Mutations in a minibinder against a DUF3224 domain-containing protein

The target is a DUF3224 domain-containing protein from a Chloroflexota bacterium: MRNLWRKTLLGAGMAVAALLVGSPGSASTQVAFNGTFQNISARTTDFRQADGNTFISQTVQVVYAGDLSGSVVEHIDLVIHPDGSLNFNGADVCACTLAGTGRSGTLVLPFSGTGDASGAASGRFTIKGVGSLANLHGVGTFQSSNGGSSGPFSGVYHFDP

The starting design is an 89-residue minibinder: MSEENKRLLVALKDADGKVTRYLLTEAEYEALAAKARAKYGVNYSIVALPVDLATATEEDVERFETLVRVSFGPVDNKYPESLRNKLLQ

A model of the two together, with the target as the first chain:
């Protein structure tokens, strides 16, 4: 068995087992995935401050690597609180390749999360495929220790029958 | 206002984690981004804040440094005085 699979599944294996056990509904096979994201460039499209809060909107170019890989355009809204903590939400649109399937297409990944003054951030997302991947659905989580500029992600997806 | 007054406050975090700051036109920004992609592949990050030279103030520099901290986490350096002076003149 490949070392990447072992390392990935040690951490993701515990999470995947929990997700698979608790999943209601469809009898579809869940496919576990792991990867990394890297913000390449962020252009600020709005910046406002009120009552000690900072409100930022950005368009971000992102790259995924791993089981979901490709070029990504992100739109994100952030609120930074006076204590340096932050909340954010947005959506990624990935021209993605799905490792091990031979399939590529567009994924839309709405996300939300939180971060703190130290640069730690985490959140969750859903996945919906579009066009050639329209029957794909998924969920996942992500983390970062460098202000949200890069980090790991993981989760599961399935194709509708 | 006018295209000739449009600038970007820019920070590039390179593959070694070094952060360099710039004051660029849009064309200079596109050139920087292309050069960074060629040199570092995907192992870099850029953050940019559009500004207008005709109306820029010290507040724009403070806003930009907030963006750098949010985007890259804590950093040891600041926007250089020489670039700040060019922006605010």
């Amino acid at each position: 068995m490949r070392n990447l699979w072992r390392k990935t599944l040690l951490g993701a294996g515990m999470a995947v087992a929990a997700l698979l056990v608790g999943s209601p509904g469809s009898a579809s096979t869940q496919v576990a995935f792991n990867g990394t994201f890297q913000n390449i460039s962020a252009r600020t499209t709005d910046f406002r401050q009120a009552d000690g809060n900072t409100f930022i909107s950005q368009t971000v170019q992102v790259v995924y690597a791993g089981d979901l890989s490709g070029s990504v355009v992100e739109h994100i809204d952030l609120v930074i609180h006076p204590d340096g903590s932050l909340n954010f939400n947005g959506a990624d649109v990935c021209a993605c390749t799905l490792a091990g399937t031979g399939r590529s297409g567009t994924l839309v990944l709405p996300f939300s999360g939180t971060g703190d003054a130290s640069g730690a951030a985490s959140g969750r997302f859903t996945i919906k495929g579009v066009g050639s991947l329209a029957n794909l659905h998924g969920v996942g989580t992500f983390q970062s220790s460098n202000g949200g500029s890069s980090g790991p992600f993981s989760g599961v997806y399935h194709f509708d029958p | 206002m006018s295209e000739e007054n449009k600038r970007l406050l820019v920070a590039l975090k390179d593959a070694d984690g070094k952060v360099t700051r710039y004051l660029l036109t849009e064309a200079e920004y596109e050139a920087l981004a292309a050069k960074a992609r060629a040199k570092y592949g995907v192992n870099y990050s850029i953050v940019a804040l559009p500004v207008d030279l005709a109306t820029a103030t010290e507040e724009d520099v403070e806003r930009f440094e907030t963006l750098v901290r949010v985007s890259f986490g804590p950093v040891d350096n600041k926007y250089p005085e020489s670039l700040r002076n060019k922006l605010l003149q």

The site lies mainly on the target's β-strands. The binder's third strand pairs with one of them, with binder Ile46 and Ala48 making backbone hydrogen bonds to target Ile40, Ala42 and Thr44. The loop before that strand meets target Gln38, Ile40 and Val63. The binder's second helix covers target Phe47, Ile56 and Ile80, and Glu26 in its first helix forms a salt bridge with target Arg43. All structures and outcomes come from computing and scoring the interface, not from experiment.

Each mutant is made from the best design so far and compared with it. Residues belong to the binder unless identified as the target's.

Ala48→Tyr + Arg63→Val ranks far worse than the starting design. Ala48 sits in the paired strand, bonded through its backbone to target Ala42 and Thr44, while Arg63 in the second helix lies against target Phe47. The mutant cannot be placed reliably on the target, so its contacts are unknown. A tyrosine ring may crowd the paired strands, and valine lacks arginine's reach and charge, but the two effects cannot be separated.

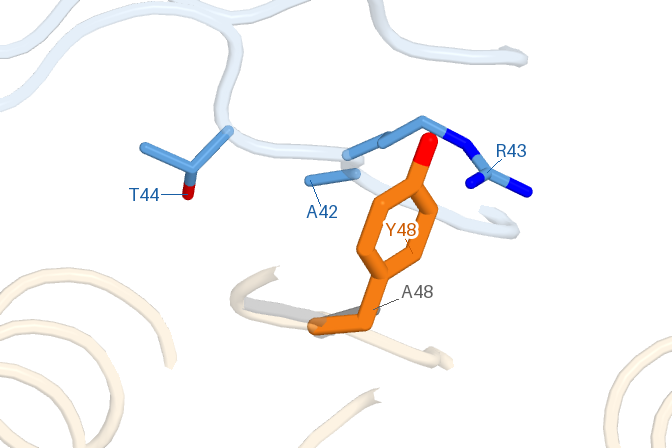
Ala48→Tyr is laid onto the earlier design's pose, with the old side chain in gray, the new one in orange and target Ala42, Arg43 and Thr44 in blue. Only one of the repeated predictions is pictured each time, with dashes for its possible hydrogen bonds; only those that persist from model to model count as bonds in the text.

Val42→Asn + Ser45→Gln is predicted to be highly advantageous and becomes the best design so far. In the loop, Val42 rests on target Val63, whereas Asn42 lies against target Ile40 and makes a backbone hydrogen bond to target Gln38. In the strand, Ser45 bonds to target Gln38 and the backbone of target Asn39, while the longer Gln45 reaches target Ser149 instead. The binder shifts, and Tyr44 loses its backbone bond to target Gln38. The gain may come from this new seating, and neither mutation can be credited alone.

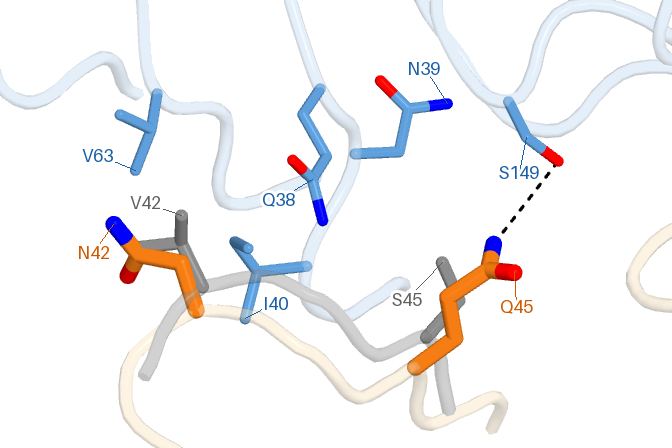
Val42→Asn and Ser45→Gln are shown with target Gln38, Asn39, Ile40, Val63 and Ser149.

Asn43→Arg + Ser71→Val is predicted to be very damaging. Asn43 only grazes target Gln38, and arginine finds no lasting partner there. In the second helix, Ser71 brushes target Ser149, and valine adds only a faint contact with target Gln58. Asn42 also loses its backbone bond to target Gln38. A disturbed loop or a nonpolar group among polar neighbours could contribute, though such small contact changes hardly explain so large a drop.

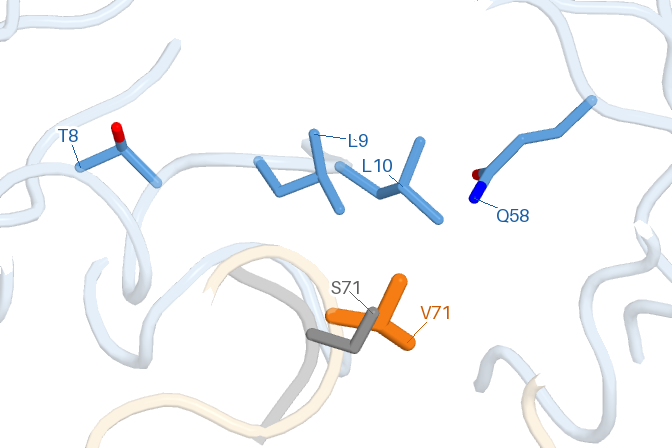
Ser71→Val is shown with target Thr8, Leu9, Leu10 and Gln58.

Gln45→Ser + Ala48→Ile ranks better, and both mutations are carried forward with Asn42. Restoring serine trades the bond to target Ser149 for one to the backbone of target Asn39. Ile48 keeps alanine's backbone bonds and adds packing against target Arg43. In the loop, Asn42 gains contact with target Val63, and the backbone bond to target Gln38 passes from Asn42 back to Tyr44. Isoleucine favors strands and can cover the hydrocarbon part of an arginine, which plausibly helps, although the return to serine may matter too.

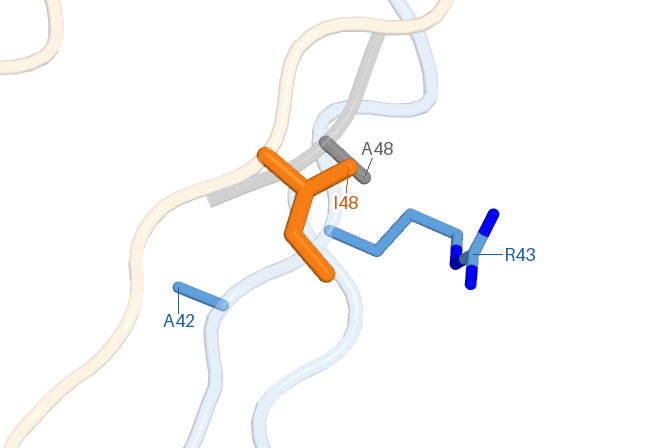
Ala48→Ile is shown beside target Ala42 and Arg43.

Tyr44→Gln + Arg63→Met is far inferior by the score. Tyr44 lies on target Ile40 and has a backbone bond to target Gln38, but Gln44 holds no consistent contact. The binder adopts a different pose, with Met63 against target Val72, Val93 and Ala95 instead of target Phe47. Methionine is long and flexible like arginine but uncharged. Losing that charge, the tyrosine ring or both may make the original placement less favorable.

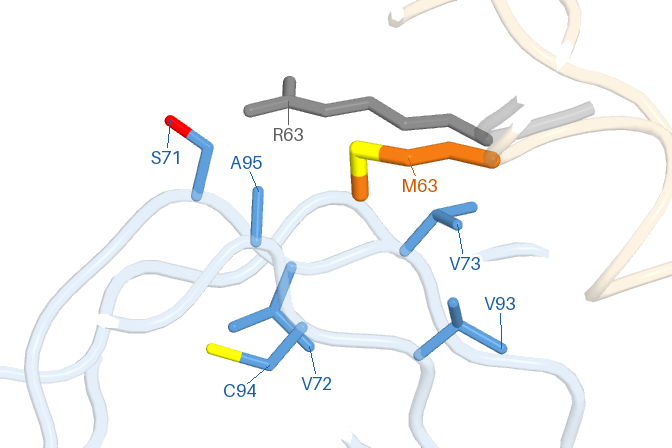
Arg63→Met is shown near target Val72, Val93 and Ala95, with the old binder laid onto the new pose.

Lys13→Arg + Ser45→Ala is predicted to be harmless, but it brings no clear gain and is not kept. Either basic residue at position 13, in the first strand, only skims target Asn146 and Ser149. Alanine lacks the hydroxyl that bonds to the backbone of target Asn39. Meanwhile Leu8 gains contact with target Arg43, and Ser71 gains a backbone bond to target Ser149. The Ser45 bond therefore seems either dispensable or offset by these additions.

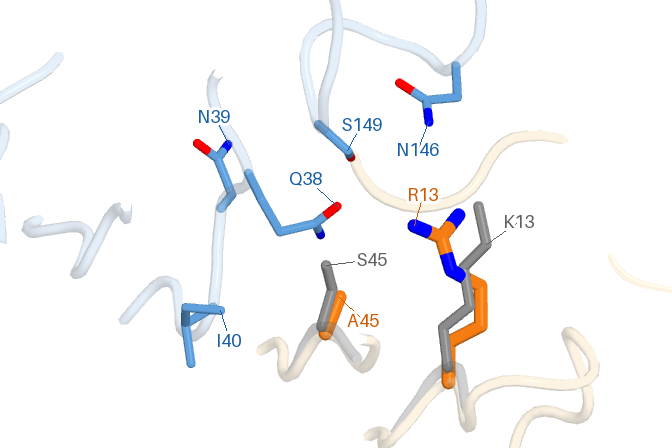
Lys13→Arg and Ser45→Ala are shown with target Gln38, Asn39, Ile40, Asn146 and Ser149.

Val47→Leu + Arg63→Glu is predicted to weaken binding greatly. Val47, in the paired strand, makes slight contact with target Ala42, and leucine adds an equally slight one with target Gln58. Glu63 still lies against target Phe47, so the contacts alone do not explain the loss. Charge might, since an aromatic face attracts a cation but not a carboxylate. Leucine also favors strands less than valine does.

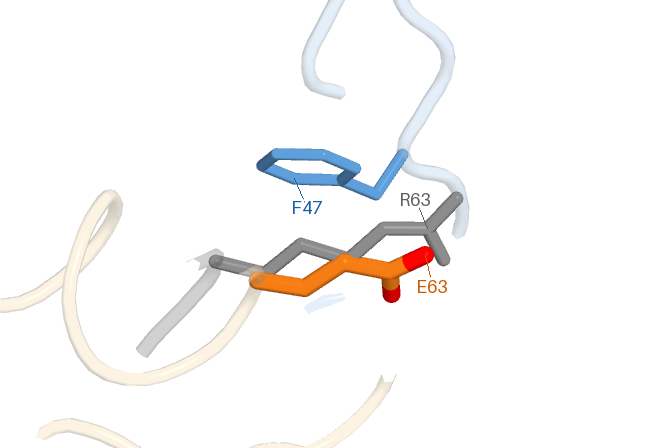
Arg63→Glu is shown beside target Phe47.

Ser71→Asn + Tyr79→Met is superior by the score, and both mutations join Asn42 and Ile48 in the best design so far. Ser71 has only glancing contacts with target Gln58, Asn146, Gly147 and Ser149, whereas Asn71 forms a hydrogen bond to target Gln58. Neither residue at loop position 79 keeps hold of the target. The longer reach of the amide is thus the likelier source of the gain, though an indirect effect of Met79 is not excluded.

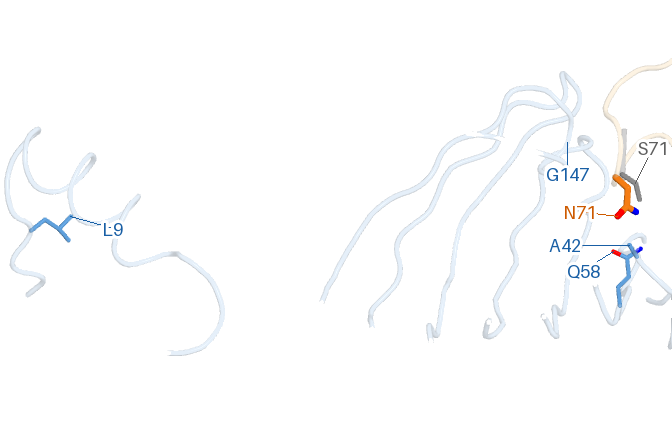
Ser71→Asn is shown with target Leu9, Ala42, Gln58 and Gly147.

With Arg63→Glu + Asn71→Met, the design ranks far worse. Glutamate again places a negative charge against target Phe47. Met71 rests on target Gln58 without hydrogen bonding to it and makes a backbone bond to target Ser149. Ser45 gains a bond to target Gln38, but Lys13 loses one to target Ser149, and Pro74 leaves target Ser118. This second large drop with Glu63 casts suspicion on the charge reversal, although losing the amide at 71 may add to it.

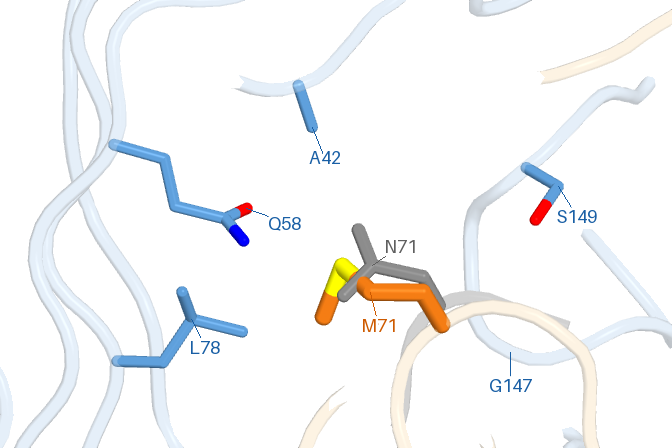
Asn71→Met is shown with target Ala42, Gln58, Leu78, Gly147 and Ser149.

Tyr29→Phe + Phe72→Thr is predicted to be very harmful. Tyr29 in the first helix lightly contacts target Ser41 and Arg43, and Phe72 in the second skirts target Asn146, Gly147 and Ser149. Neither replacement stays in contact with the target. The bonds from Lys13 to target Ser149 and from Ser45 to target Asn39 also disappear. One or both original residues may support the binder's own shape and so position other side chains.

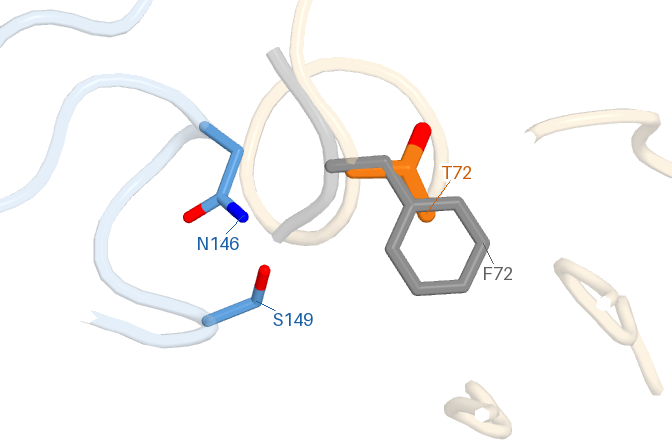
Phe72→Thr is shown near target Asn146 and Ser149.

Val47→Ser + Leu67→Ala ranks far worse. Val47 is marginal to the interface, near target Ala42 and Gln58, but Leu67 extends from the second helix onto target Thr44, Phe47 and Ile56. No dependable model of the mutant complex emerges. Alanine is probably too short to cover this largely nonpolar patch, and serine may also destabilize the strand.

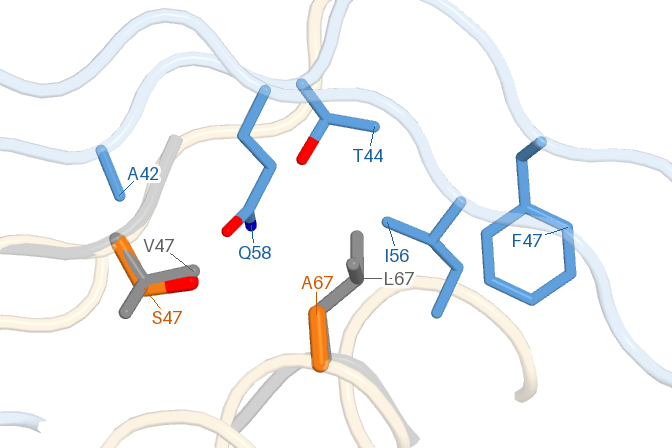
Val47→Ser and Leu67→Ala are laid onto the earlier design's pose beside target Ala42, Thr44, Phe47, Ile56 and Gln58.

For Ile48→Trp + Asn71→Thr, the prediction is much weaker binding. Trp48 still lies on target Arg43, keeps the backbone pairing with target Ala42 and bonds to target Ser41, but it loses the backbone bonds to target Thr44. Thr71 exchanges the bond to target Gln58 for a backbone bond to target Ser149. The salt bridge from Glu26 to target Arg43 and the packing of Ile46 on target Ser41 are lost. New bonds from Tyr29 to target Ser41 and from Ser45 to target Gln38 do not compensate. Together with the Tyr48 mutant, this suggests that a large ring at 48 disrupts strand pairing.

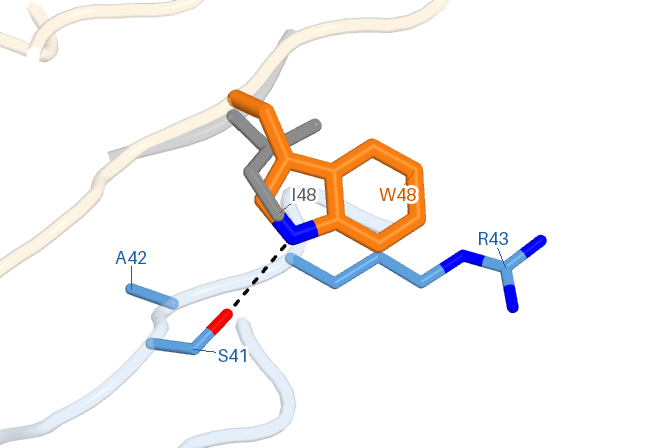
Ile48→Trp is shown with target Ser41, Ala42 and Arg43.

Tyr44→Gln + Arg63→Lys is predicted to be tolerated, ranking about level with the best design so far, which stays unchanged. Gln44 gives up the packing on target Ile40 but retains the backbone bond to target Gln38. Lys63 lies against target Phe47 as arginine does and preserves the positive charge. Since Gln44 is acceptable here, Met63 is the likelier cause of the earlier drop with Tyr44→Gln, although the two mutants also differ at positions 71 and 79.

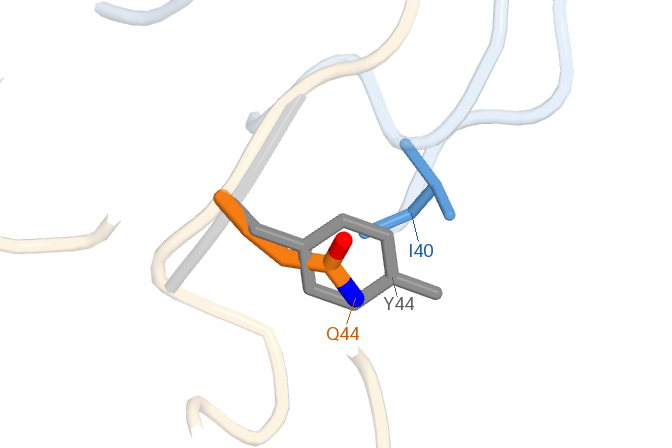
Tyr44→Gln is shown beside target Ile40.

Lys13→Thr + Leu67→Gly is inferior by the score. Thr13 loses the bond to target Ser149, and Gly67 has only faint contact with target Thr44, Ile56 and Gln58. The Glu26 salt bridge and a backbone bond from Ile48 to target Thr44 also go. Removing leucine again appears costly, yet the drop is smaller than with the Ala67 mutant. New contacts may cushion it, as Pro50 meets target Arg43 and Glu62 lies on target Phe47 and bonds to target Gln49. The different partner mutations could also account for this.

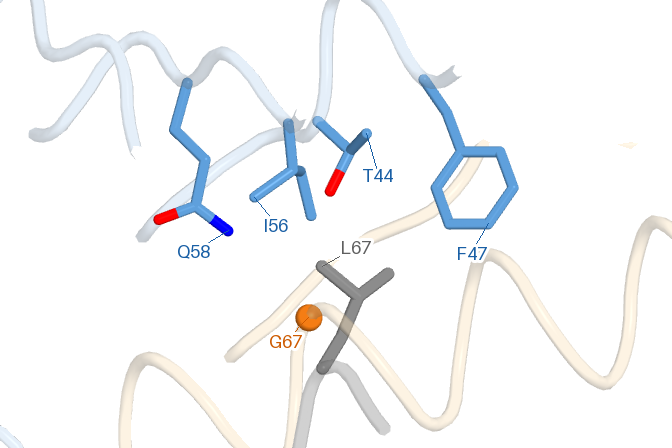
Leu67→Gly is shown with target Thr44, Phe47, Ile56 and Gln58.

Asn71→Thr + Pro74→Tyr is predicted to be harmful. Threonine again makes a backbone bond to target Ser149 in place of asparagine's bond to target Gln58. Pro74, in the loop after the second helix, rests on target Ser118, whereas tyrosine finds no stable partner. Lys13 also loses its bond to target Ser149. Threonine may be too short to bond to target Gln58, and removing proline may loosen the loop.

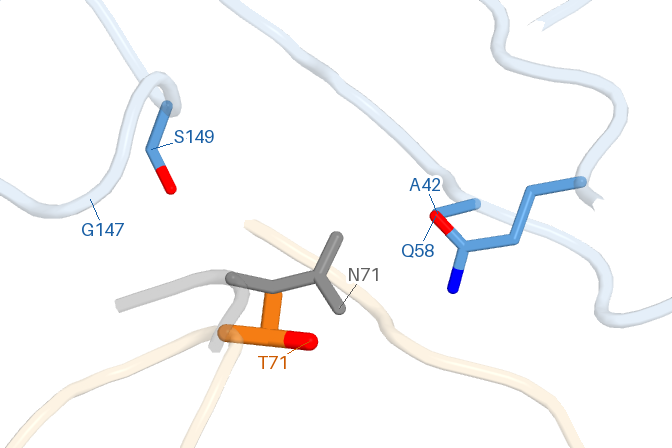
Asn71→Thr is shown with target Ala42, Gln58, Gly147 and Ser149.

The best design overall carries Val42→Asn + Ala48→Ile + Ser71→Asn + Tyr79→Met. It ranks far better than the start, and its interface is predicted with confidence. Its sequence is: MSEENKRLLVALKDADGKVTRYLLTEAEYEALAAKARAKYGNNYSIVILPVDLATATEEDVERFETLVRVNFGPVDNKMPESLRNKLLQ

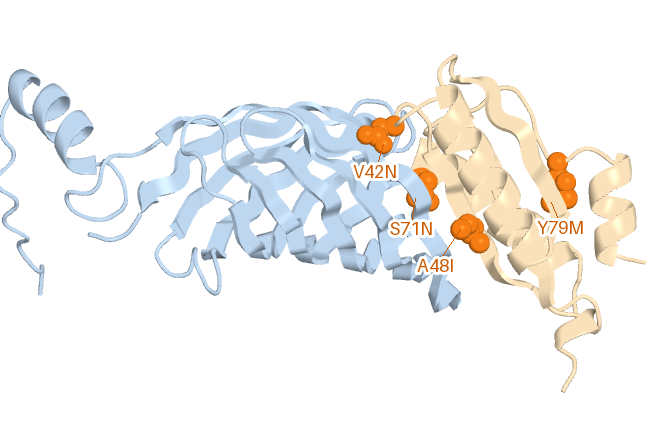
The whole final complex is shown with the target in pale blue, the binder in pale orange and the side chains that differ from the start as orange spheres.

Because the mutations come in pairs, preferences at single positions are inferences. The predictions favor a binder strand whose backbone at positions 46 and 48 pairs with target Ile40, Ala42 and Thr44. Isoleucine suits position 48, where it lies against target Arg43, which also forms a salt bridge with Glu26. Asparagine is favored at 42 in the preceding loop, while glutamine at 44, alanine at 45 and arginine at 13 appear acceptable.

Along the second helix, the predictions favor a long, positively charged side chain at 63 against target Phe47, a nonpolar one such as leucine at 67 over target Thr44, Phe47 and Ile56, and asparagine at 71 to bond with target Gln58. They disfavor large aromatic residues at 48, acidic or nonpolar residues at 63, very small residues at 67, and valine, methionine or threonine at 71. They also favor keeping Tyr29, Val47, Phe72 and Pro74, since every mutant that replaces one of them ranks worse despite their limited contact with the target.